Student: The target is a CUE domain-containing protein, with this sequence: MIDEDPTTAPPAPSPADEEVAIGHAVDRLAERFPGVDRERIVELVHEHHDDFSGASVRDFIPVLIEHDVRRRLTAEAD

The starting design is a minibinder of 89 residues: SLSPADRKLYAKAKVFVIEAVLSPDDKVGDAAKDVLKEVEEGKSMKIVLRLLKDFIEEVEKAKSPEDKAKRLKKLLKKVKKAKAAEAAQ

Predicted starting complex, target first:
């Protein structure tokens, strides 16, 4: 927030753009795991999304969430 | 803020990062995620852009998913070593 760092900060997506990307991640997870309720996928995605609330670099948060939820759902199927 | 060239590099990097992290090969995905954690922790855009440029170069050079995972793991090791050396100065 101070002038010393703002000009070197990574680009930040708008909150709306981030939410759209989260929605696309949910859609892709639902396609990959058709036996898992979409509501559960949304819950897991939301849970992981909250873990990034303090992150300064946010452009990759949706893909990191998708990866983590995918790995978790894959592990649960085993 | 960012030069036009740097914004172009960043946009290209997003495509490569998404594909690598979401790779059907779990070794590639895991290695890409680990590198990205170092990018996420970056406090300056210079460091972030350098890491992302290196990420793209390693992915583009890779000849197979196995090679890609090896290259990304090597990049991660270099980044962590550089951070440890900086902290020790």
């Amino acid at each position: 927030m101070i002038d010393e760092d703002p000009t070197t900060a990574p680009p930040a997506p708008s909150p709306a753009d981030e939410e759209v990307a989260i929605g696309h991640a949910v859609d892709r997870l639902a396609e990959r795991f058709p036996g898992v309720d979409r509501e559960r996928i949304v819950e897991l995605v939301h849970e992981h999304h909250d873990d990034f609330s303090g992150a300064s670099v946010r452009d990759f948060i949706p893909v990191l969430i998708e990866h983590d939820v995918r790995r978790r759902l894959t592990a649960e199927a085993d | 803020s960012l030069s036009p060239a740097d914004r172009k590099l960043y946009a290209k990097a997003k495509v490569f990062v998404i594909e690598a992290v979401l790779s059907p090969d779990d070794k590639v995905g895991d290695a890409a995620k680990d590198v990205l954690k170092e990018v996420e922790e970056g406090k300056s855009m210079k460091i972030v852009l350098r890491l992302l440029k290196d990420f793209i170069e390693e992915v583009e050079k890779a000849k197979s998913p196995e090679d890609k995972a090896k290259r990304l793991k090597k990049l991660l090791k270099k980044v962590k070593k550089a951070k440890a050396a900086e902290a020790a100065q």

How does it sit on the target?

Tutor: It has no placement the model trusts, so there are no contacts to describe yet. Structures and outcomes alike are computed here, reflecting a model's judgment of the interface rather than any measurement.

Student: What does the replacement V21Q, in the binder's first helix, do?

Tutor: It is predicted to weaken binding. A small hydrophobic side chain becomes a longer, polar one, but neither design docks reliably, so contacts cannot explain the result.

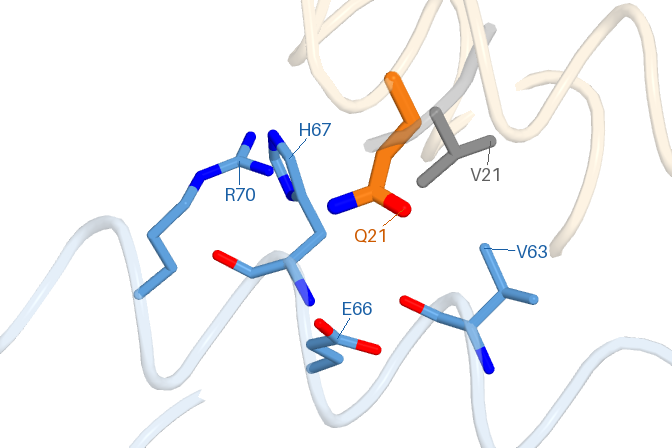
V21Q near target V63, E66, H67 and R70, with the old side chain gray, the new one orange and target residues blue. Throughout, dashed lines are the polar contacts of just the one model drawn; the text counts only contacts that most of the models share.

Student: And G29L in the second helix, with K43S in a loop?

Tutor: That variant scores below the start. It adds bulk at one position and removes a positive charge at the other. With the placement still uncertain, neither can be singled out.

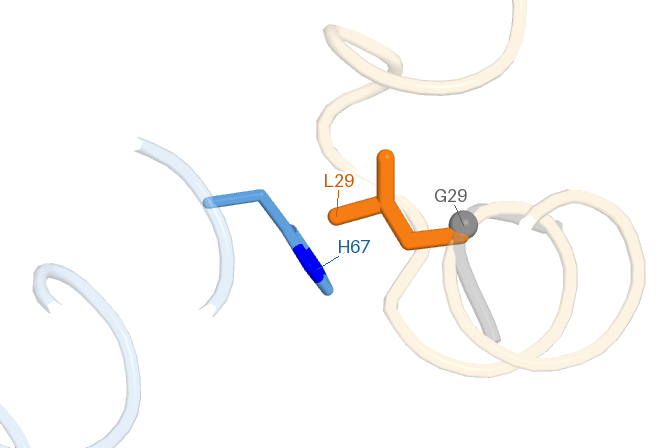
G29L near target H67, with the old binder laid onto the new pose.

Student: What about V21H?

Tutor: The predicted effect is negative. Histidine puts a polar ring in place of valine, and again there is no dependable interface to interpret.

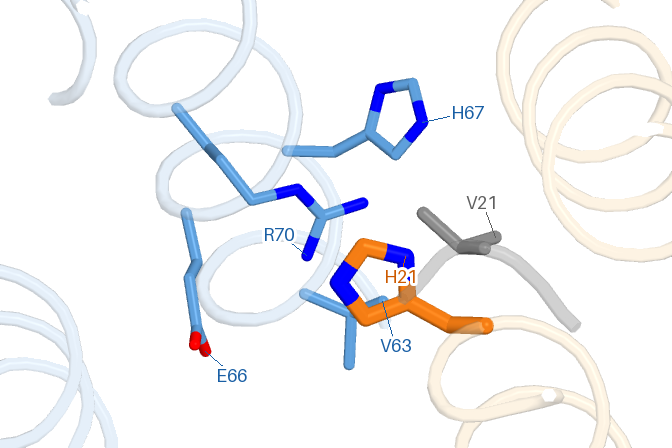
V21H with target V63, E66, H67 and R70.

Student: How do K14G and L22F, both in the first helix, fare together?

Tutor: They are predicted to weaken binding, so the start remains the parent, the design each variant is made from. Glycine tends to destabilize helices and phenylalanine needs more room than leucine, but without a settled complex these are only possibilities.

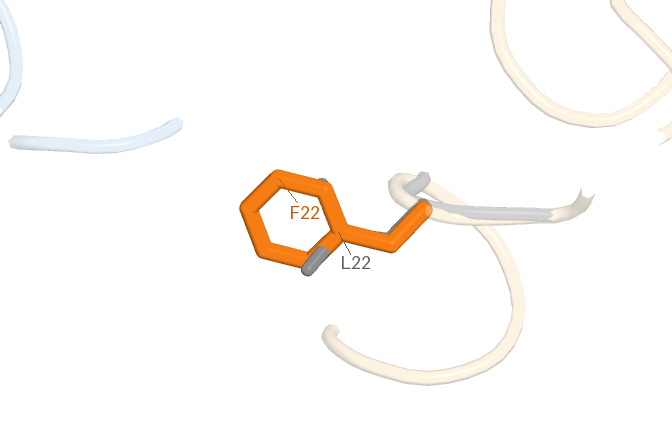
L22F, with the old binder laid onto the new pose.

Student: What happens with E40A, in the second helix?

Tutor: It is predicted to bind far better and becomes the parent. The binder now has a defined placement: A40 makes backbone-to-backbone hydrogen bonds with target loop residues S56 and V57, plus another backbone hydrogen bond to S56. A small side chain probably allows a close approach that the longer, charged glutamate hinders.

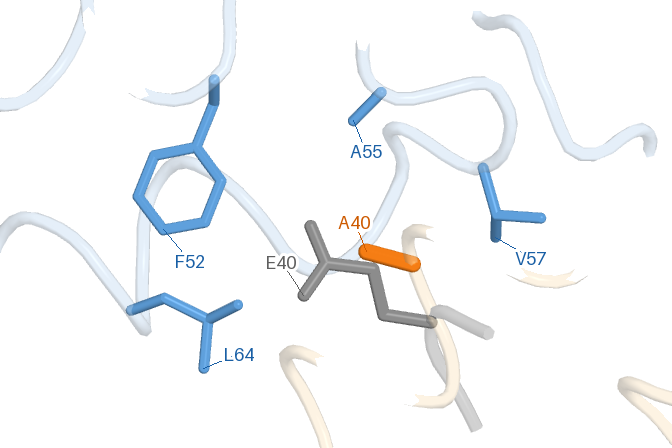
E40A among target F52, A55, V57 and L64.

Student: With A40 in place, what does M45I in the third helix do?

Tutor: Predicted binding is about unchanged, and the parent stays. Binder M45 only grazes target P11, and isoleucine makes no lasting contact, so that touch seems to matter little.

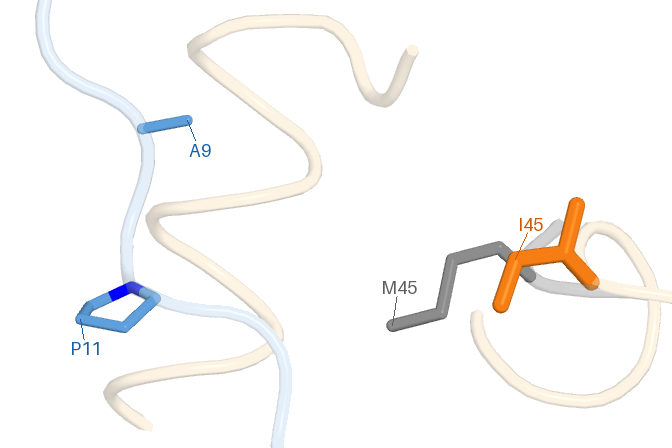
M45I near target A9 and P11.

Student: And K14F, together with V48M in the third helix?

Tutor: This variant scores below the parent. Binder K14 rests against target F60, while F14 reaches both F60 and D59. Either residue at binder position 48 meets target V57. Elsewhere, binder A40 loses its additional hydrogen bond to target S56, so the bulkier pair may disturb the fit at that loop.

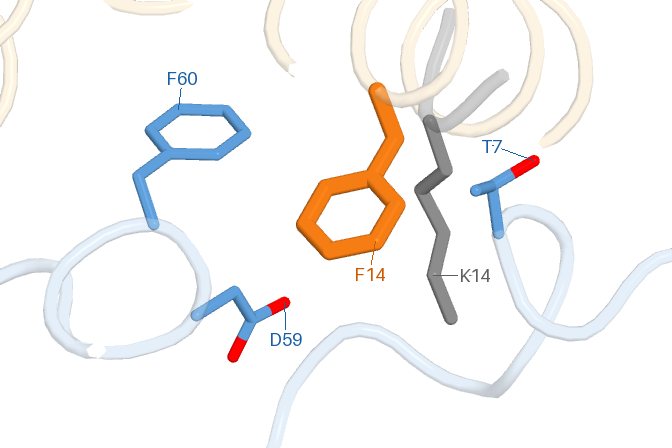
K14F with target T7, D59 and F60.

Student: What about V39W, in the second helix?

Tutor: It is predicted to bind far worse. Binder V39 has no persistent target contact, yet with tryptophan the model can no longer place the binder reliably. Perhaps the large ring disrupts the binder's own packing beside A40.

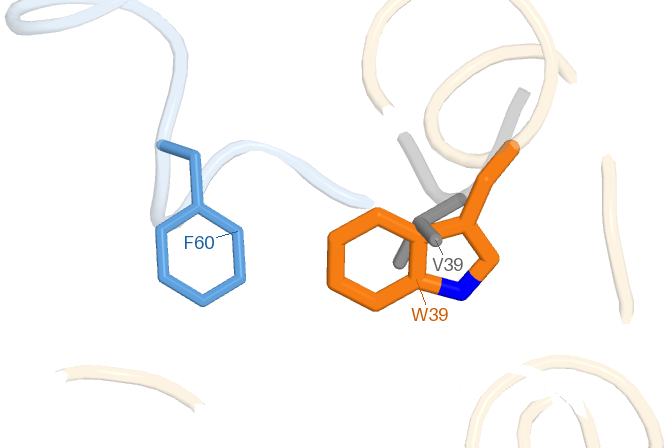
V39W near target F60.

Student: And V39Y combined with A40M?

Tutor: The predicted effect is strongly negative. Binder Y39 makes no consistent target contact. M40 lies against target F52, V57, I61 and L64, but the backbone hydrogen bonds of A40 are gone. Bulk at either position may hold the backbones apart, a loss the added hydrophobic contact apparently cannot repay.

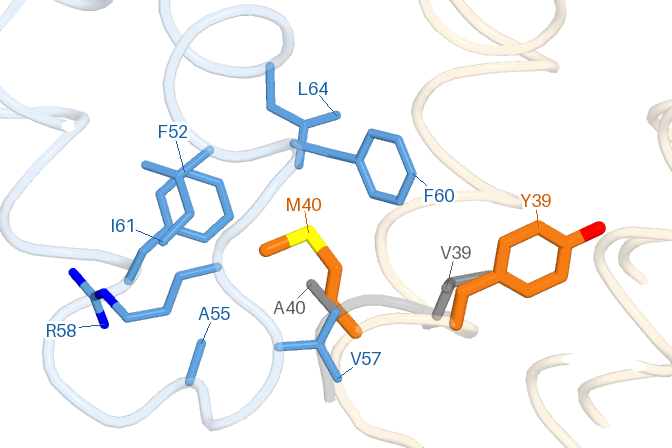
V39Y and A40M with target residues including F52, V57, I61 and L64.

Student: How does V21S do on this parent?

Tutor: It scores far below it. Binder V21 nestles against V63, L64 and H67 on the target's helix. Serine keeps the backbone hydrogen bond to H67 but packs only against V63, and binder L36 loses touch with target F60. Serine is probably too small and polar to cover this patch.

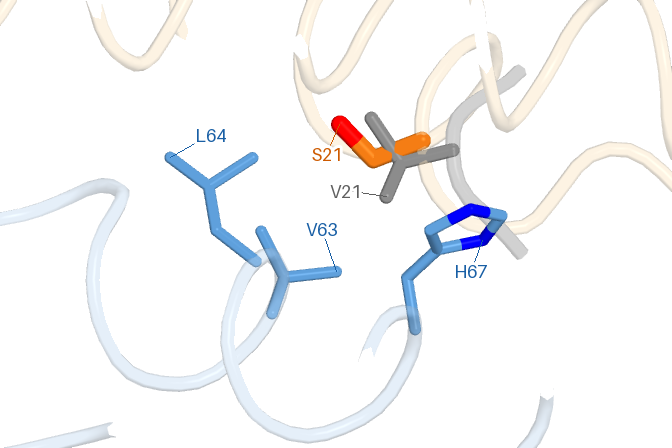
V21S facing target V63, L64 and H67.

Student: What about G29L with K33E, both in the second helix?

Tutor: The pair is predicted to weaken binding greatly. In the parent, G29 just brushes target H67, while K33 runs along target L64, H67 and D68 and forms a salt bridge with D68. The variant has no trustworthy placement. Glutamate may repel D68 and leucine may crowd H67, but their effects cannot be separated.

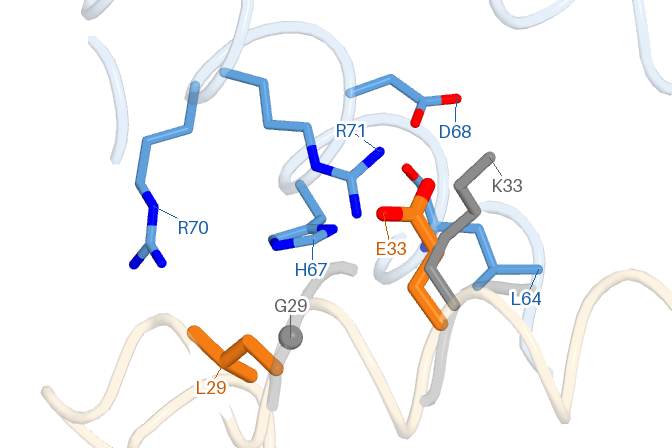
G29L and K33E with target L64, H67, D68, R70 and R71.

Student: And K14R with V48I?

Tutor: That scores about level with the parent and is not kept. Binder R14 only skims target F60, where lysine makes fuller contact, and I48 meets target V57 as valine does. Both replacements preserve the side chain's character, which may explain the tolerance.

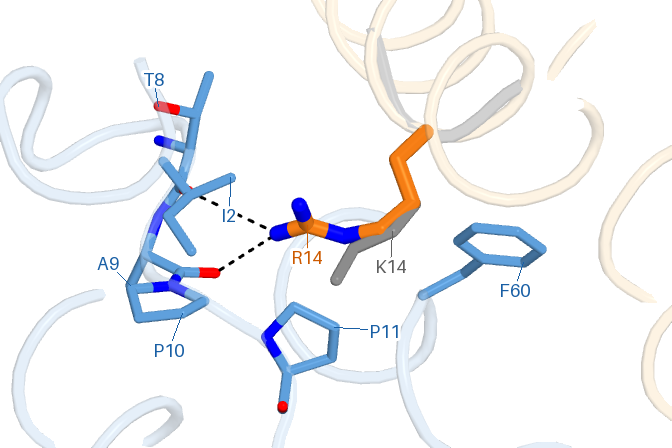
K14R with target residues including P11 and F60, the old binder laid onto the new pose.

Student: What does K37F do in the second helix?

Tutor: It has a large negative predicted effect. Both side chains lie against target F52, so the local contacts don't explain it. Farther off, binder Y10 loses its contact with target F60, hinting that the rigid ring shifts how the binder sits.

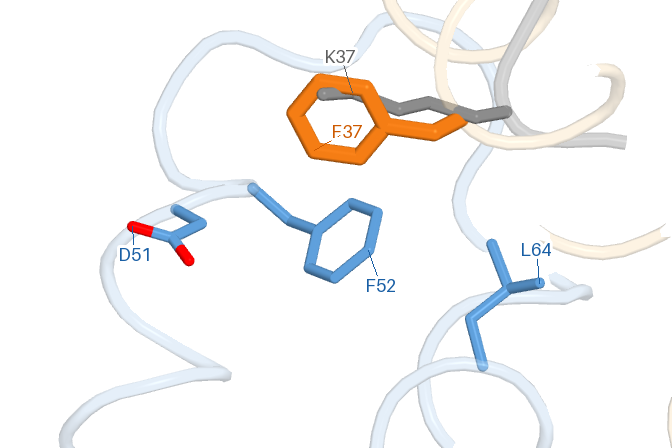
K37F near target D51, F52 and L64.

Student: And its neighbor, L36I?

Tutor: This is predicted to strengthen binding, and it joins A40 in the new parent. Leucine touches target F60, whereas isoleucine reaches both F60 and L64. Binder L22 also gains contact with target H67. The two side chains are equal in size, so the different branching probably suits this hydrophobic surface.

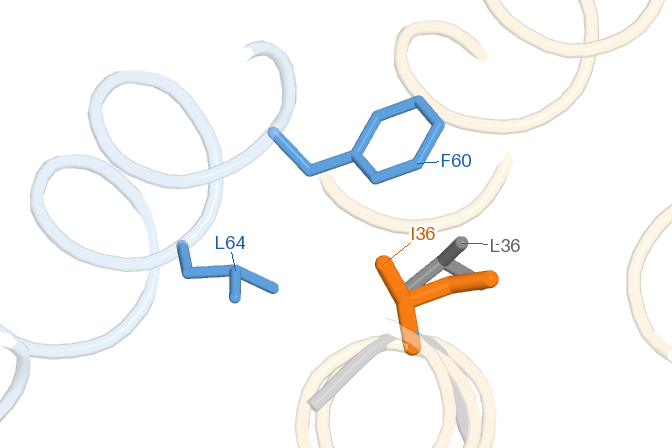
L36I beside target F60 and L64.

Student: What about V21L, with D30E in the second helix?

Tutor: The variant is predicted to bind far worse. Binder L21 keeps its packing with target V63 and L64 and its backbone hydrogen bond to H67, but no longer rests against H67, and neither does binder L22. Binder E30 retains the salt bridge with target R71 but loses aspartate's hydrogen bond to H67. Binder D26 loses a salt bridge with target R70 and gains a backbone hydrogen bond to R71. Both new side chains are longer, and either may spoil the fit around H67.

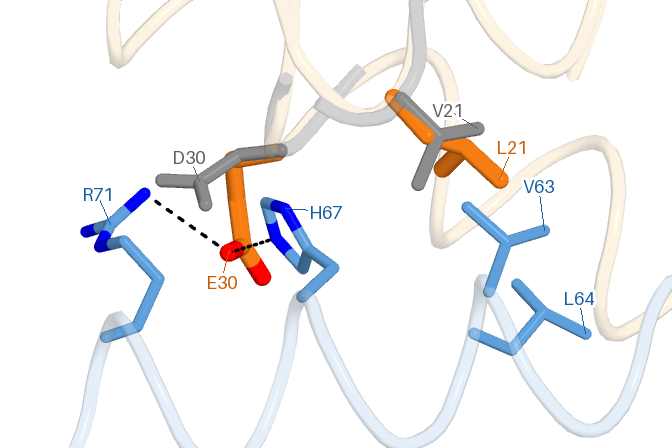
V21L and D30E with target V63, L64, H67 and R71.

Student: And K33R, with G42L in the loop after the second helix?

Tutor: It scores above the parent, and both replacements are kept. Like lysine, binder R33 lies along target L64, H67 and D68 and forms a salt bridge with D68. Binder G42 has a backbone hydrogen bond to target S56, which L42 merely grazes. Binder V21 loses its backbone hydrogen bond to target H67, and A40 its additional one to target S56. These contacts don't explain the gain, and neither replacement can take the credit alone.

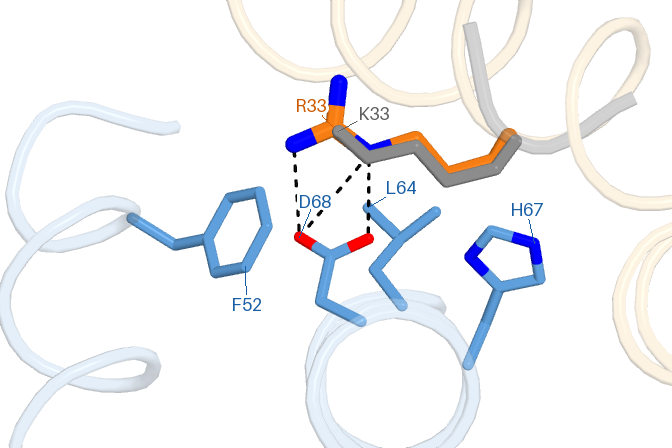
K33R with target F52, L64, H67 and D68.

Student: Which design comes out best overall?

Tutor: The one carrying K33R, L36I, E40A and G42L. It is predicted to bind far better than the start, with a confidently modelled interface. Its sequence is: SLSPADRKLYAKAKVFVIEAVLSPDDKVGDAARDVIKEVAELKSMKIVLRLLKDFIEEVEKAKSPEDKAKRLKKLLKKVKKAKAAEAAQ

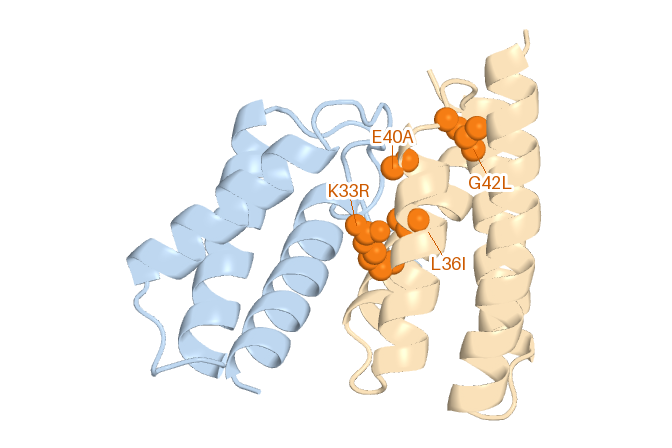
The whole final complex, with the target pale blue, the binder pale orange and side chains that differ from the start as orange spheres.

Student: So what does this target want from a binder?

Tutor: The predictions favor a small residue at binder position 40, whose backbone bonds with target S56 and V57. They also favor closely fitted, largely hydrophobic cover. Binder Y10, K14, V17, I36 and L52 gather around target F60, with Y10 also hydrogen bonding to target D59, and binder V48 meets target V57. Binder I18, V21 and L22 cover target V63, with V21 and I36 reaching target L64. Shape matters: isoleucine is preferred to leucine at 36, and valine to glutamine, histidine or serine at 21.

Farther along the target's helix, they favor complementary charges: binder R33 opposite target D68, binder D26 opposite target R70 and R71, and binder D30 engaging target H67 and R71.

They argue against glutamate at binder position 40, tryptophan at 39 and phenylalanine in place of K37, which lies against target F52. The pairs V39Y with A40M, G29L with K33E, and V21L with D30E are also strongly disfavored, so be wary of added bulk where the fit is already close.